Designing a minibinder against a MarR family regulator

A protein surface that mixes hydrocarbon with charge poses two problems at once: a binder must cover the nonpolar patches while leaving polar groups with either a partner or access to water. This site, on a MarR family winged helix-turn-helix transcriptional regulator from Eubacteriales, is such a surface. It is mostly helical, with aromatic and aliphatic side chains set among glutamates and glutamines.

Target sequence: MLEQELHYLLMRAFHASNREVLAQVRETGLLPGQPKVLEYLDEHDGCTQKQLGEGCALDKSTITGLLTRMDQQGLVRKQTAADDRRVSLVCLTEAGRRHAAFVRQGFAAVDALAWDGIGPEERAAFLQTMQKIIANLQRNGGNSGKSNQ

Starting binder, 76 residues: SKETVRLTKEVIKELKAKGSPKAAKKYLREYFKKNPKLRKQFRPALKVALDSSEKDAEKEVQKFIKFLSLFVQIMQ

Predicted structure:
């Protein structure tokens, strides 16, 4: 029953993947949430703080706190956009790039374990379907009424 | 921890000294069997390297060495 439900499988898959990732970074001083920030910046260095929060699925207060900590750790630097002082840009430092390389390889290893016994055609179909699911939920969930539950 | 970094450096040194991917994988199996904390730390990447085919073994062992080297770098 539950093992045939989309929301349940998403929860279980995320938890299993995240647990492996956190075990890999436990000794590094990285906090939960920071690995995905590093990974996103590795591809989108110099993006806005808003873009980073959206790309990492983190609300404004959470991304602000993570970036403050990462700045203190010397992993990122913030700067004001040249054309708008209200816009913060976020860049990796050299140390941040080294941490990003480590976490990217760690994420890739976790993904490789997850794909074990699953061929490239099935992987591609799954990824395409998952992208459609995400698009559907983002389009319909942005301003829909949220319950207080 | 300093101990995790020290042990990781030892593993890197031993892996680089192996003359074949088969010897490297044998070393990895034996070492990590005795070191469950390090095994848990690096489990996904270790398993990918150990489960690699004979064709891919050299590549996957080198990826594992790089992964350990990156860990050491960020811990300094």
């Amino acid at each position: 029953m539950l093992e045939q439900e989309l929301h349940y499988l998403l929860m279980r898959a995320f938890h299993a993947s995240n647990r492996e990732v956190l075990a890999q970074v436990r000794e590094t001083g990285l906090l939960p949430g920071q690995p995905k920030v590093l990974e996103y910046l590795d591809e989108h260095d110099g993006c806005t703080q808003k873009q980073l929060g959206e790309g990492c699925a983190l609300d404004k207060s959470t991304i602000t706190g993570l970036l403050t900590r990462m700045d203190q750790q010397g992993l990122v630097r913030k700067q004001t956009a040249a054309d708008d002082r209200r816009v913060s840009l976020v860049c990796l430092t050299e140390a941040g790039r080294r941490h990003a390389a480590f976490v990217r390889q760690g994420f890739a290893a976790v993904d490789a374990l997850a794909w074990d016994g699953i061929g490239p055609e099935e992987r591609a179909a799954f990824l395409q379907t998952m992208q459609k699911i995400i698009a559907n939920l983002q389009r319909n969930g942005g301003n829909s009424g949220k319950s207080n539950q | 921890s300093k101990e995790t970094v020290r042990l990781t450096k030892e593993v890197i040194k031993e892996l680089k000294a192996k003359g074949s991917p088969k010897a490297a994988k044998k070393y990895l199996r034996e070492y990590f069997k005795k070191n469950p904390k390090l095994r848990k730390q690096f489990r996904p990447a270790l398993k990918v390297a150990l489960d690699s085919s004979e064709k891919d073994a050299e590549k996957e062992v080198q990826k594992f060495i790089k992964f350990l080297s990156l860990f050491v770098q960020i811990m300094q």

The binder meets the target mainly through its third and fourth helices. All structures and binding outcomes here come from computation, and none is measured. Each candidate is made from, and compared with, the best design so far, called the parent.

1. Changing threonine 4 to phenylalanine and leucine 70 to valine gives a candidate that binds far less favorably than the parent in simulations. In helix 1, Phe4 still touches target Glu27 but cannot supply threonine's hydrogen bond. In helix 4, the shorter Val70 still meets target Ala101 and Phe102. Either substitution could be responsible, and neither is kept.

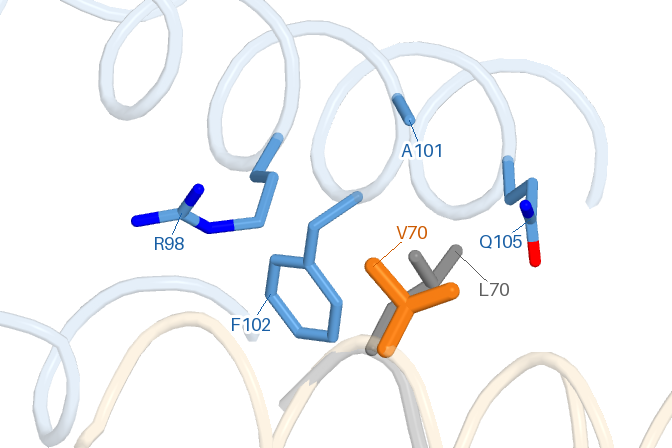
Leucine 70 to valine, with the old side chain gray, the new one orange, and target Arg98, Ala101, Phe102 and Gln105 blue. Throughout, dashed lines are the polar contacts of just the one model drawn; a bond that most other predictions lack is treated as absent in the text.

2. Should arginine 43 to histidine, lysine 63 to leucine, phenylalanine 67 to threonine and isoleucine 74 to methionine be adopted, the target is predicted to be held far more weakly. The salt bridge from helix 3 to target Glu20 becomes a hydrogen bond, Leu63 loses a backbone hydrogen bond to target Gln105, and little Thr67 only grazes target Phe102. Met74 keeps isoleucine's partners. The parent stays.

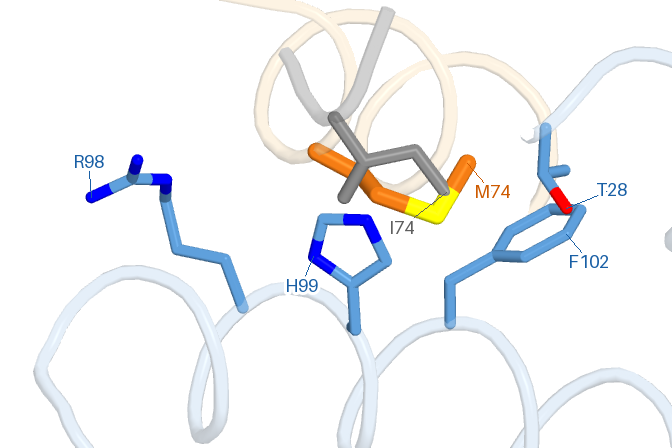
Isoleucine 74 to methionine, among target Thr28, Arg98, His99 and Phe102.

3. The binder with serine 1 to tyrosine and methionine 75 to isoleucine is a far weaker predicted hit and is dropped. Both positions withdraw from target Glu27: the first residue loses its backbone hydrogen bond, and Ile75 reaches only target Thr28. Methionine's longer, flexible chain may span this target loop better.

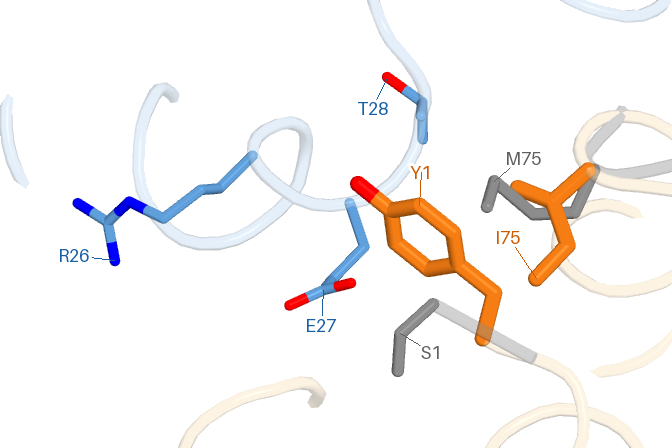
Methionine 75 to isoleucine and serine 1 to tyrosine, near target Glu27 and Thr28.

4. Threonine 4 to valine with arginine 43 to tyrosine is computed to reduce affinity, so the parent stands. Valine resembles threonine in shape but lacks the hydroxyl that bonds to target Glu27. Tyr43 rests on target Leu113 instead of pairing with Glu20. Two target carboxylates thus lose partners together.

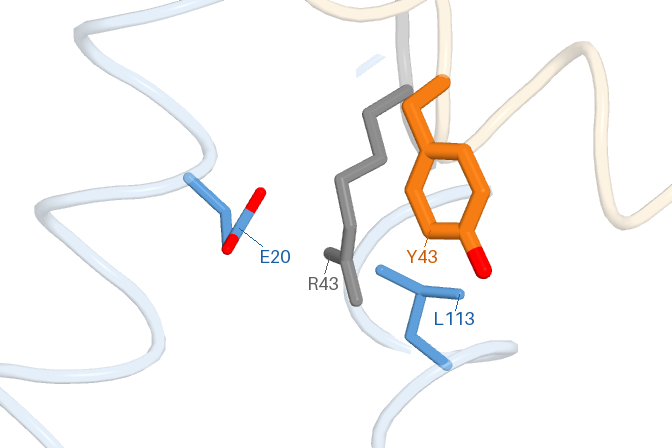
Arginine 43 to tyrosine, with target Glu20 and Leu113.

5. In simulations, the candidate with serine 1 to threonine, lysine 63 to asparagine, lysine 66 to leucine and leucine 70 to isoleucine binds far less favorably. Thr1 and Ile70 preserve their contacts. Leu66 gains packing against target Gln105, while Asn63 loses the backbone bond to it. These modest shifts do not readily explain so large a drop, and all four substitutions are discarded.

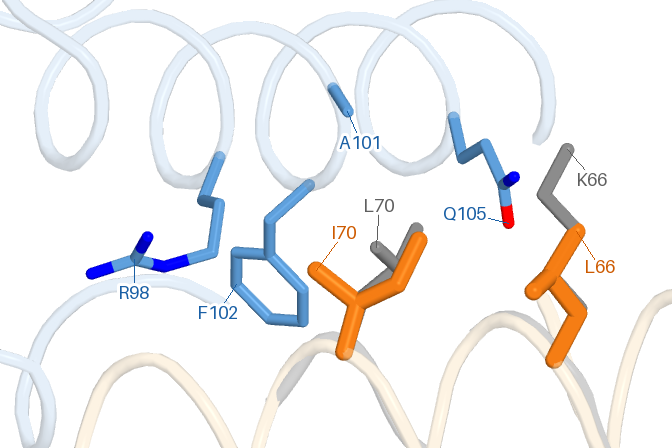
Leucine 70 to isoleucine and lysine 66 to leucine, beside target Ala101, Phe102 and Gln105.

6. With glutamine 41 to leucine, arginine 43 to lysine, lysine 63 to asparagine and methionine 75 to valine, the target is expected to be held more weakly. Lys43 maintains the salt bridge to target Glu20. However, Leu41 in helix 3 cannot hydrogen-bond to the backbone of target Gln24, and Val75 falls short of target Glu27. Nothing carries forward.

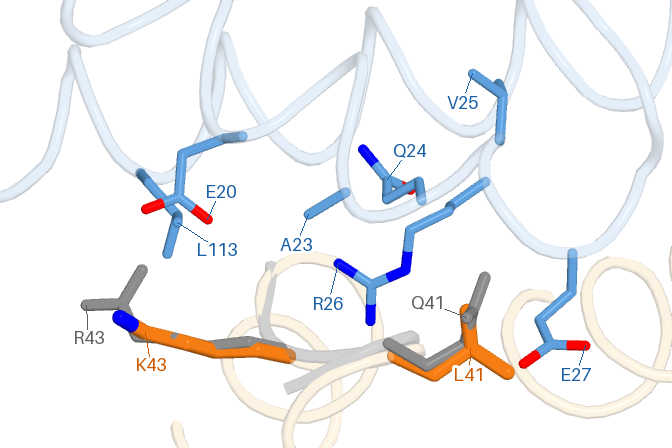
Glutamine 41 to leucine and arginine 43 to lysine, near target Glu20, Gln24 and Glu27.

7. The binder carrying arginine 43 to leucine and lysine 66 to leucine is a weaker modelled hit than the parent, which remains. Leu43 finds no lasting partner, and position 66 only brushes target Gln105 before and after. The lost charge pairing with target Glu20 is a plausible cause.

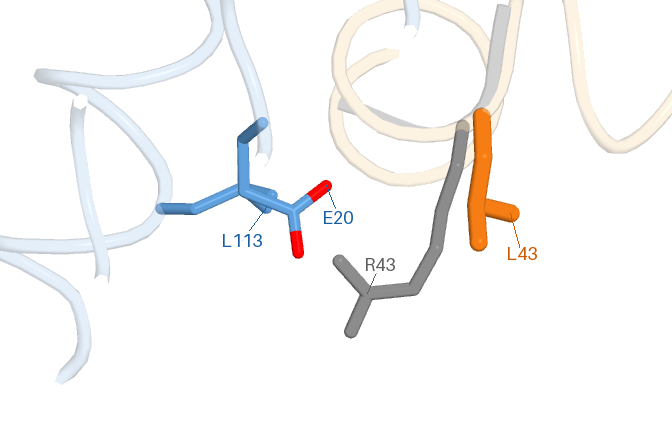
Arginine 43 to leucine, with target Glu20 and Leu113.

8. For glutamine 41 to arginine with proline 44 to valine, the prediction is reduced affinity. Arg41 bonds to the target backbone at Ala23, Gln24 and Arg26 but stops lying against Glu27. Val44 keeps proline's partners except target Gln24. Extra hydrogen bonds need not pay, perhaps because arginine is costly to immobilize and strip of water. The pair is set aside.

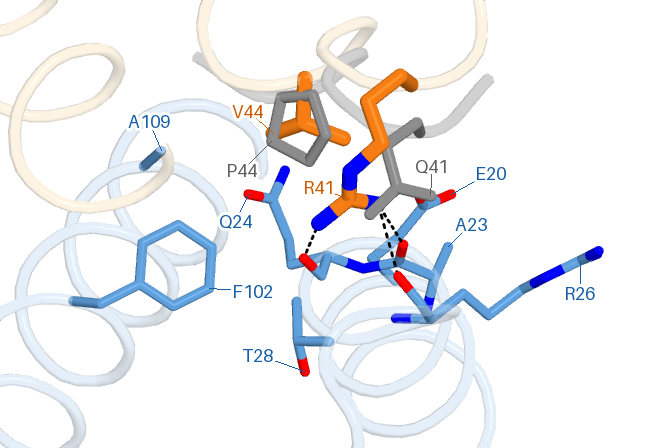
Proline 44 to valine and glutamine 41 to arginine, near target Glu20, Ala23, Gln24 and Arg26.

9. Simulated with glutamine 41 to valine, lysine 47 to arginine, lysine 63 to glutamate and isoleucine 74 to threonine, the candidate binds far less favorably and is dropped. Val41 forfeits the bond to target Gln24, and Arg47 slips away from target Leu113. Thr74 bonds to the backbone of target Arg98 but leaves Phe102, while Glu63 bonds to target Gln105. The new polar contacts apparently cannot offset the losses.

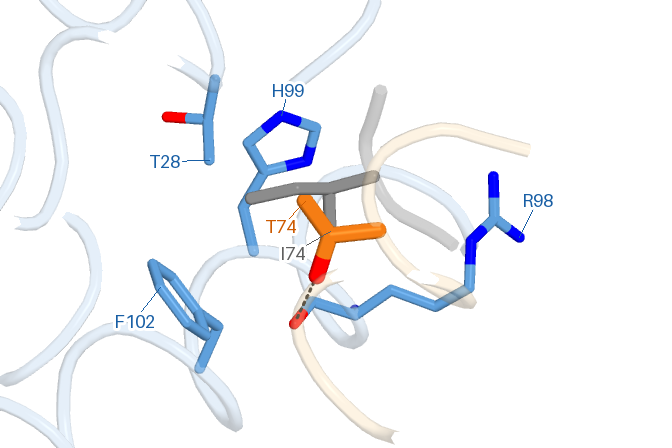
Isoleucine 74 to threonine, among target Thr28, Arg98, His99 and Phe102.

10. Should glutamine 41 to lysine, proline 44 to valine, serine 53 to aspartate and glutamine 73 to lysine be adopted, the predicted hold is far weaker. Lys41 bonds to the target backbone at Gln24 and Arg26 but leaves Glu27, which also loses its bond from binder Ser1. Val44 again misses target Gln24, and positions 53 and 73 make little or no contact. The parent is retained.

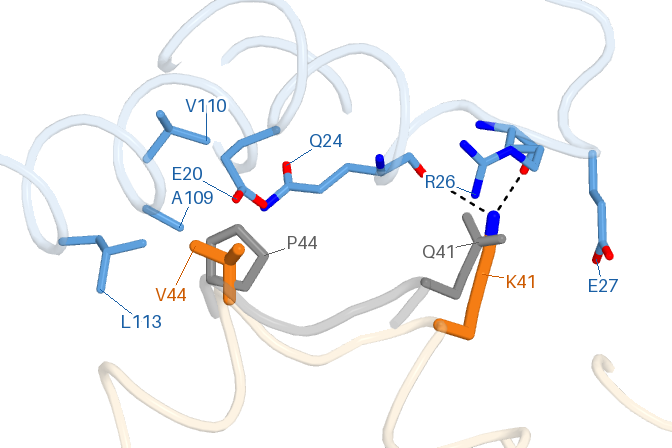
Proline 44 to valine and glutamine 41 to lysine, near target Gln24, Arg26, Glu27 and Leu113.

11. The binder with arginine 43 to asparagine and proline 44 to arginine is a far weaker computed hit and is not kept. Asn43 disengages, and Arg44 takes over the salt bridge to target Glu20 while losing proline's contact with target Val110. Moving the charge along the helix may place it too near nonpolar surface.

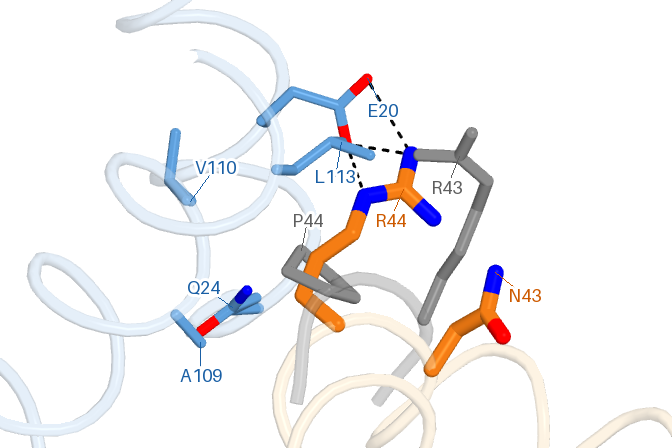
Proline 44 to arginine and arginine 43 to asparagine, near target Glu20, Val110 and Leu113.

12. Asparagine 35 to histidine, proline 44 to valine, serine 53 to aspartate and lysine 59 to glutamate are together predicted to be roughly affinity-neutral, leaving the parent in place. Of these, only Val44 touches the target, still covering its Ala109, Val110 and Leu113. The salt bridge from binder Lys37 to target Glu27 vanishes, as in most earlier candidates, so its loss alone probably does not explain their decline.

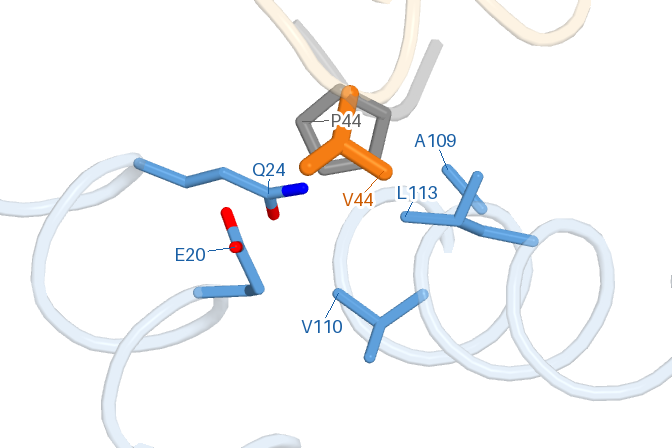
Proline 44 to valine, with target Glu20, Gln24, Ala109, Val110 and Leu113.

13. In simulations, lysine 47 to arginine with phenylalanine 71 to glutamine makes binding far less favorable. Arg47 stays against target Leu113, but Gln71 in helix 4 retains only target Phe102, losing Glu27 and Thr28. Binder Gln41 also loses its hydrogen bond. The ring probably helps bridge the target's loop and helix, and the parent keeps it.

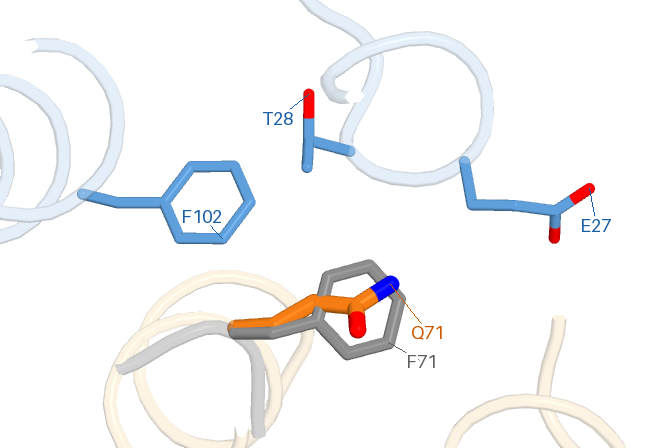
Phenylalanine 71 to glutamine, beside target Glu27, Thr28 and Phe102.

14. With lysine 47 to leucine and glutamine 73 to glutamate, the target is predicted to be held more tightly. Leu47 in helix 3 meets target Leu113 as lysine does, but brings no charge to that hydrophobic spot. Glu73 in helix 4 settles against the oppositely charged target Arg98, though without a salt bridge, and binder Val48 gains target Ala112. Either substitution may help, and both enter the new parent.

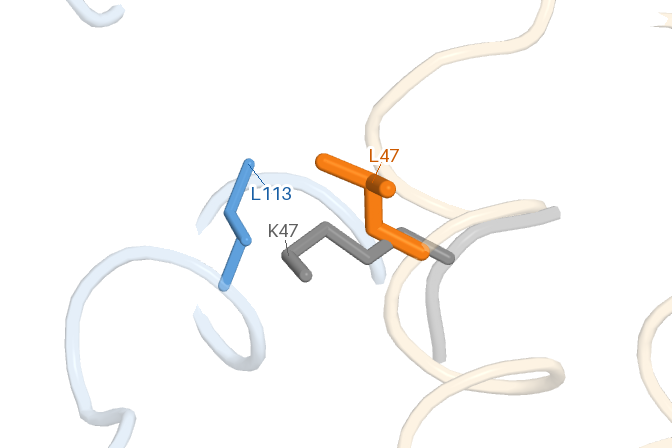
Lysine 47 to leucine, beside target Leu113.

15. The binder with serine 1 to glycine, lysine 37 to asparagine, phenylalanine 67 to leucine and glutamate 73 to alanine is a stronger predicted hit and becomes the parent. Gly1 keeps the backbone bond to target Glu27, while Asn37 gives up the salt bridge. Leu67 holds target Phe102 and Gln105 but releases Gln24 and Gly106, and Ala73 scarcely reaches target Arg98. Contacts mostly shrink, so they do not explain the gain.

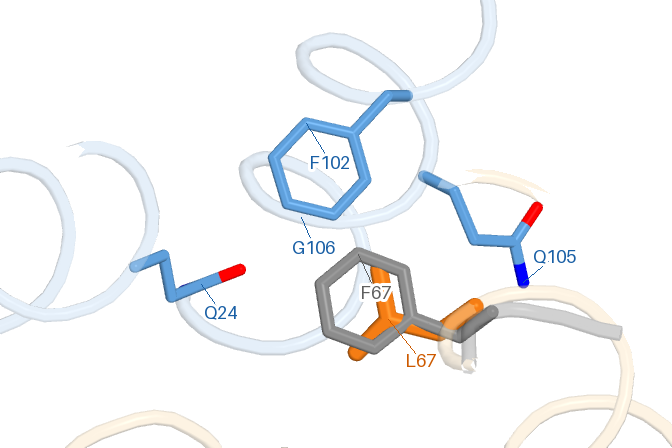
Phenylalanine 67 to leucine, with target Gln24, Phe102, Gln105 and Gly106.

16. Leucine 47 to glutamate, phenylalanine 71 to leucine, isoleucine 74 to glutamate and methionine 75 to glutamine are computed to reduce affinity sharply, and are discarded. No reliable bound arrangement emerges, so the new contacts are unknown. In the parent these positions cover target Leu113, Phe102 and Thr28, where burying carboxylates would probably be costly.

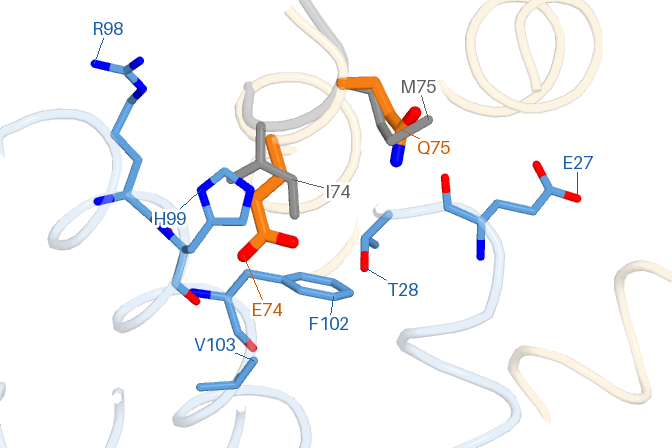
Isoleucine 74 to glutamate and methionine 75 to glutamine, overlaid on the parent's pose near target Glu27, Thr28 and Phe102.

17. Simulated with glycine 1 to serine, arginine 43 to tyrosine, lysine 63 to arginine and lysine 66 to arginine, the candidate binds far less favorably. Ser1 and Arg63 keep their backbone bonds, and Arg66 trades packing for a hydrogen bond with target Gln105. Tyr43 hardly meets target Glu20, making the missing salt bridge the likeliest cause. The parent stays.

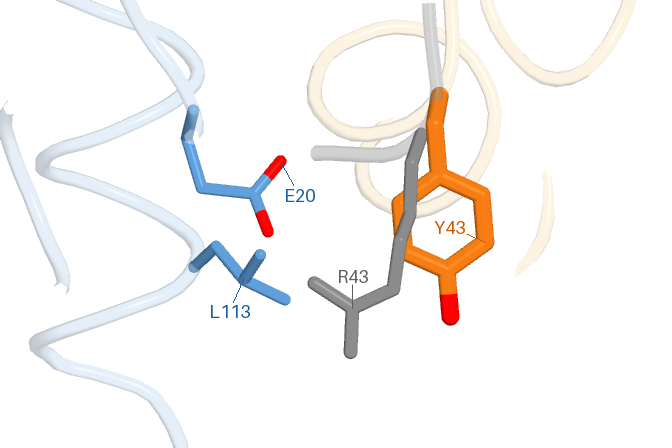
Arginine 43 to tyrosine, near target Glu20 and Leu113.

18. Should arginine 43 to valine and lysine 63 to tyrosine be adopted, the expected hold is far weaker. Val43 touches target Gln24 instead of pairing with Glu20, and Tyr63 loses the backbone bond to target Gln105. Both give up polar interactions for little packing, and neither is kept.

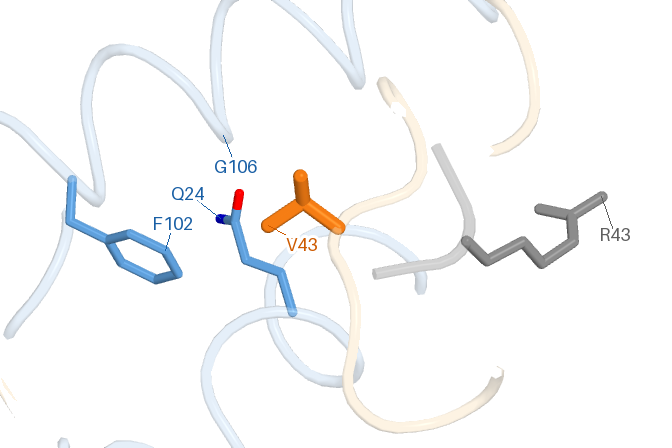
Arginine 43 to valine, with the parent overlaid on the new pose near target Gln24, Phe102 and Gly106.

The best design overall is candidate 15, which has a confidently modelled interface and is predicted to bind better than the start. It differs from the start by Gly1, Asn37, Leu47, Leu67 and Ala73.

Final sequence: GKETVRLTKEVIKELKAKGSPKAAKKYLREYFKKNPNLRKQFRPALLVALDSSEKDAEKEVQKFIKLLSLFVAIMQ

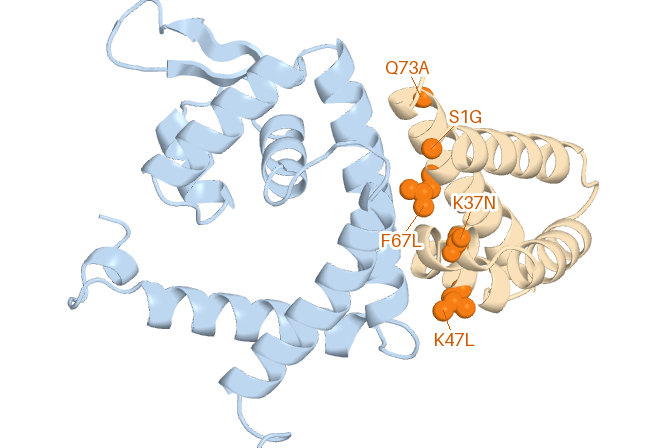
The final complex, with the target pale blue, the binder pale orange and side chains that differ from the start as orange spheres.

The predictions favor two hydrophobic contact areas on the binder, although substitutions always come in groups and individual roles remain inferences. On helix 4, Leu67, Leu70, Phe71 and Ile74 surround target Phe102, while Met75 extends to target Glu27 and Thr28. These positions appear to need sizeable nonpolar side chains, though position 67 need not be aromatic. On helix 3, a compact proline or valine at 44, together with Leu47 and Val48, suits the target patch from Ala109 to Leu113.

Around these areas, the predictions favor specific polar partners: Arg43 for target Glu20, the Gln41 amide for the backbone of target Gln24, and the Thr4 hydroxyl and first residue's backbone for target Glu27. Every candidate that replaces binder Arg43, Gln41 or Thr4 fares worse, whereas charges at 37 and 73 appear dispensable. The predictions argue against removing those three polar partners, against small polar or acidic residues in the hydrophobic areas, and against judging a design by added contacts alone.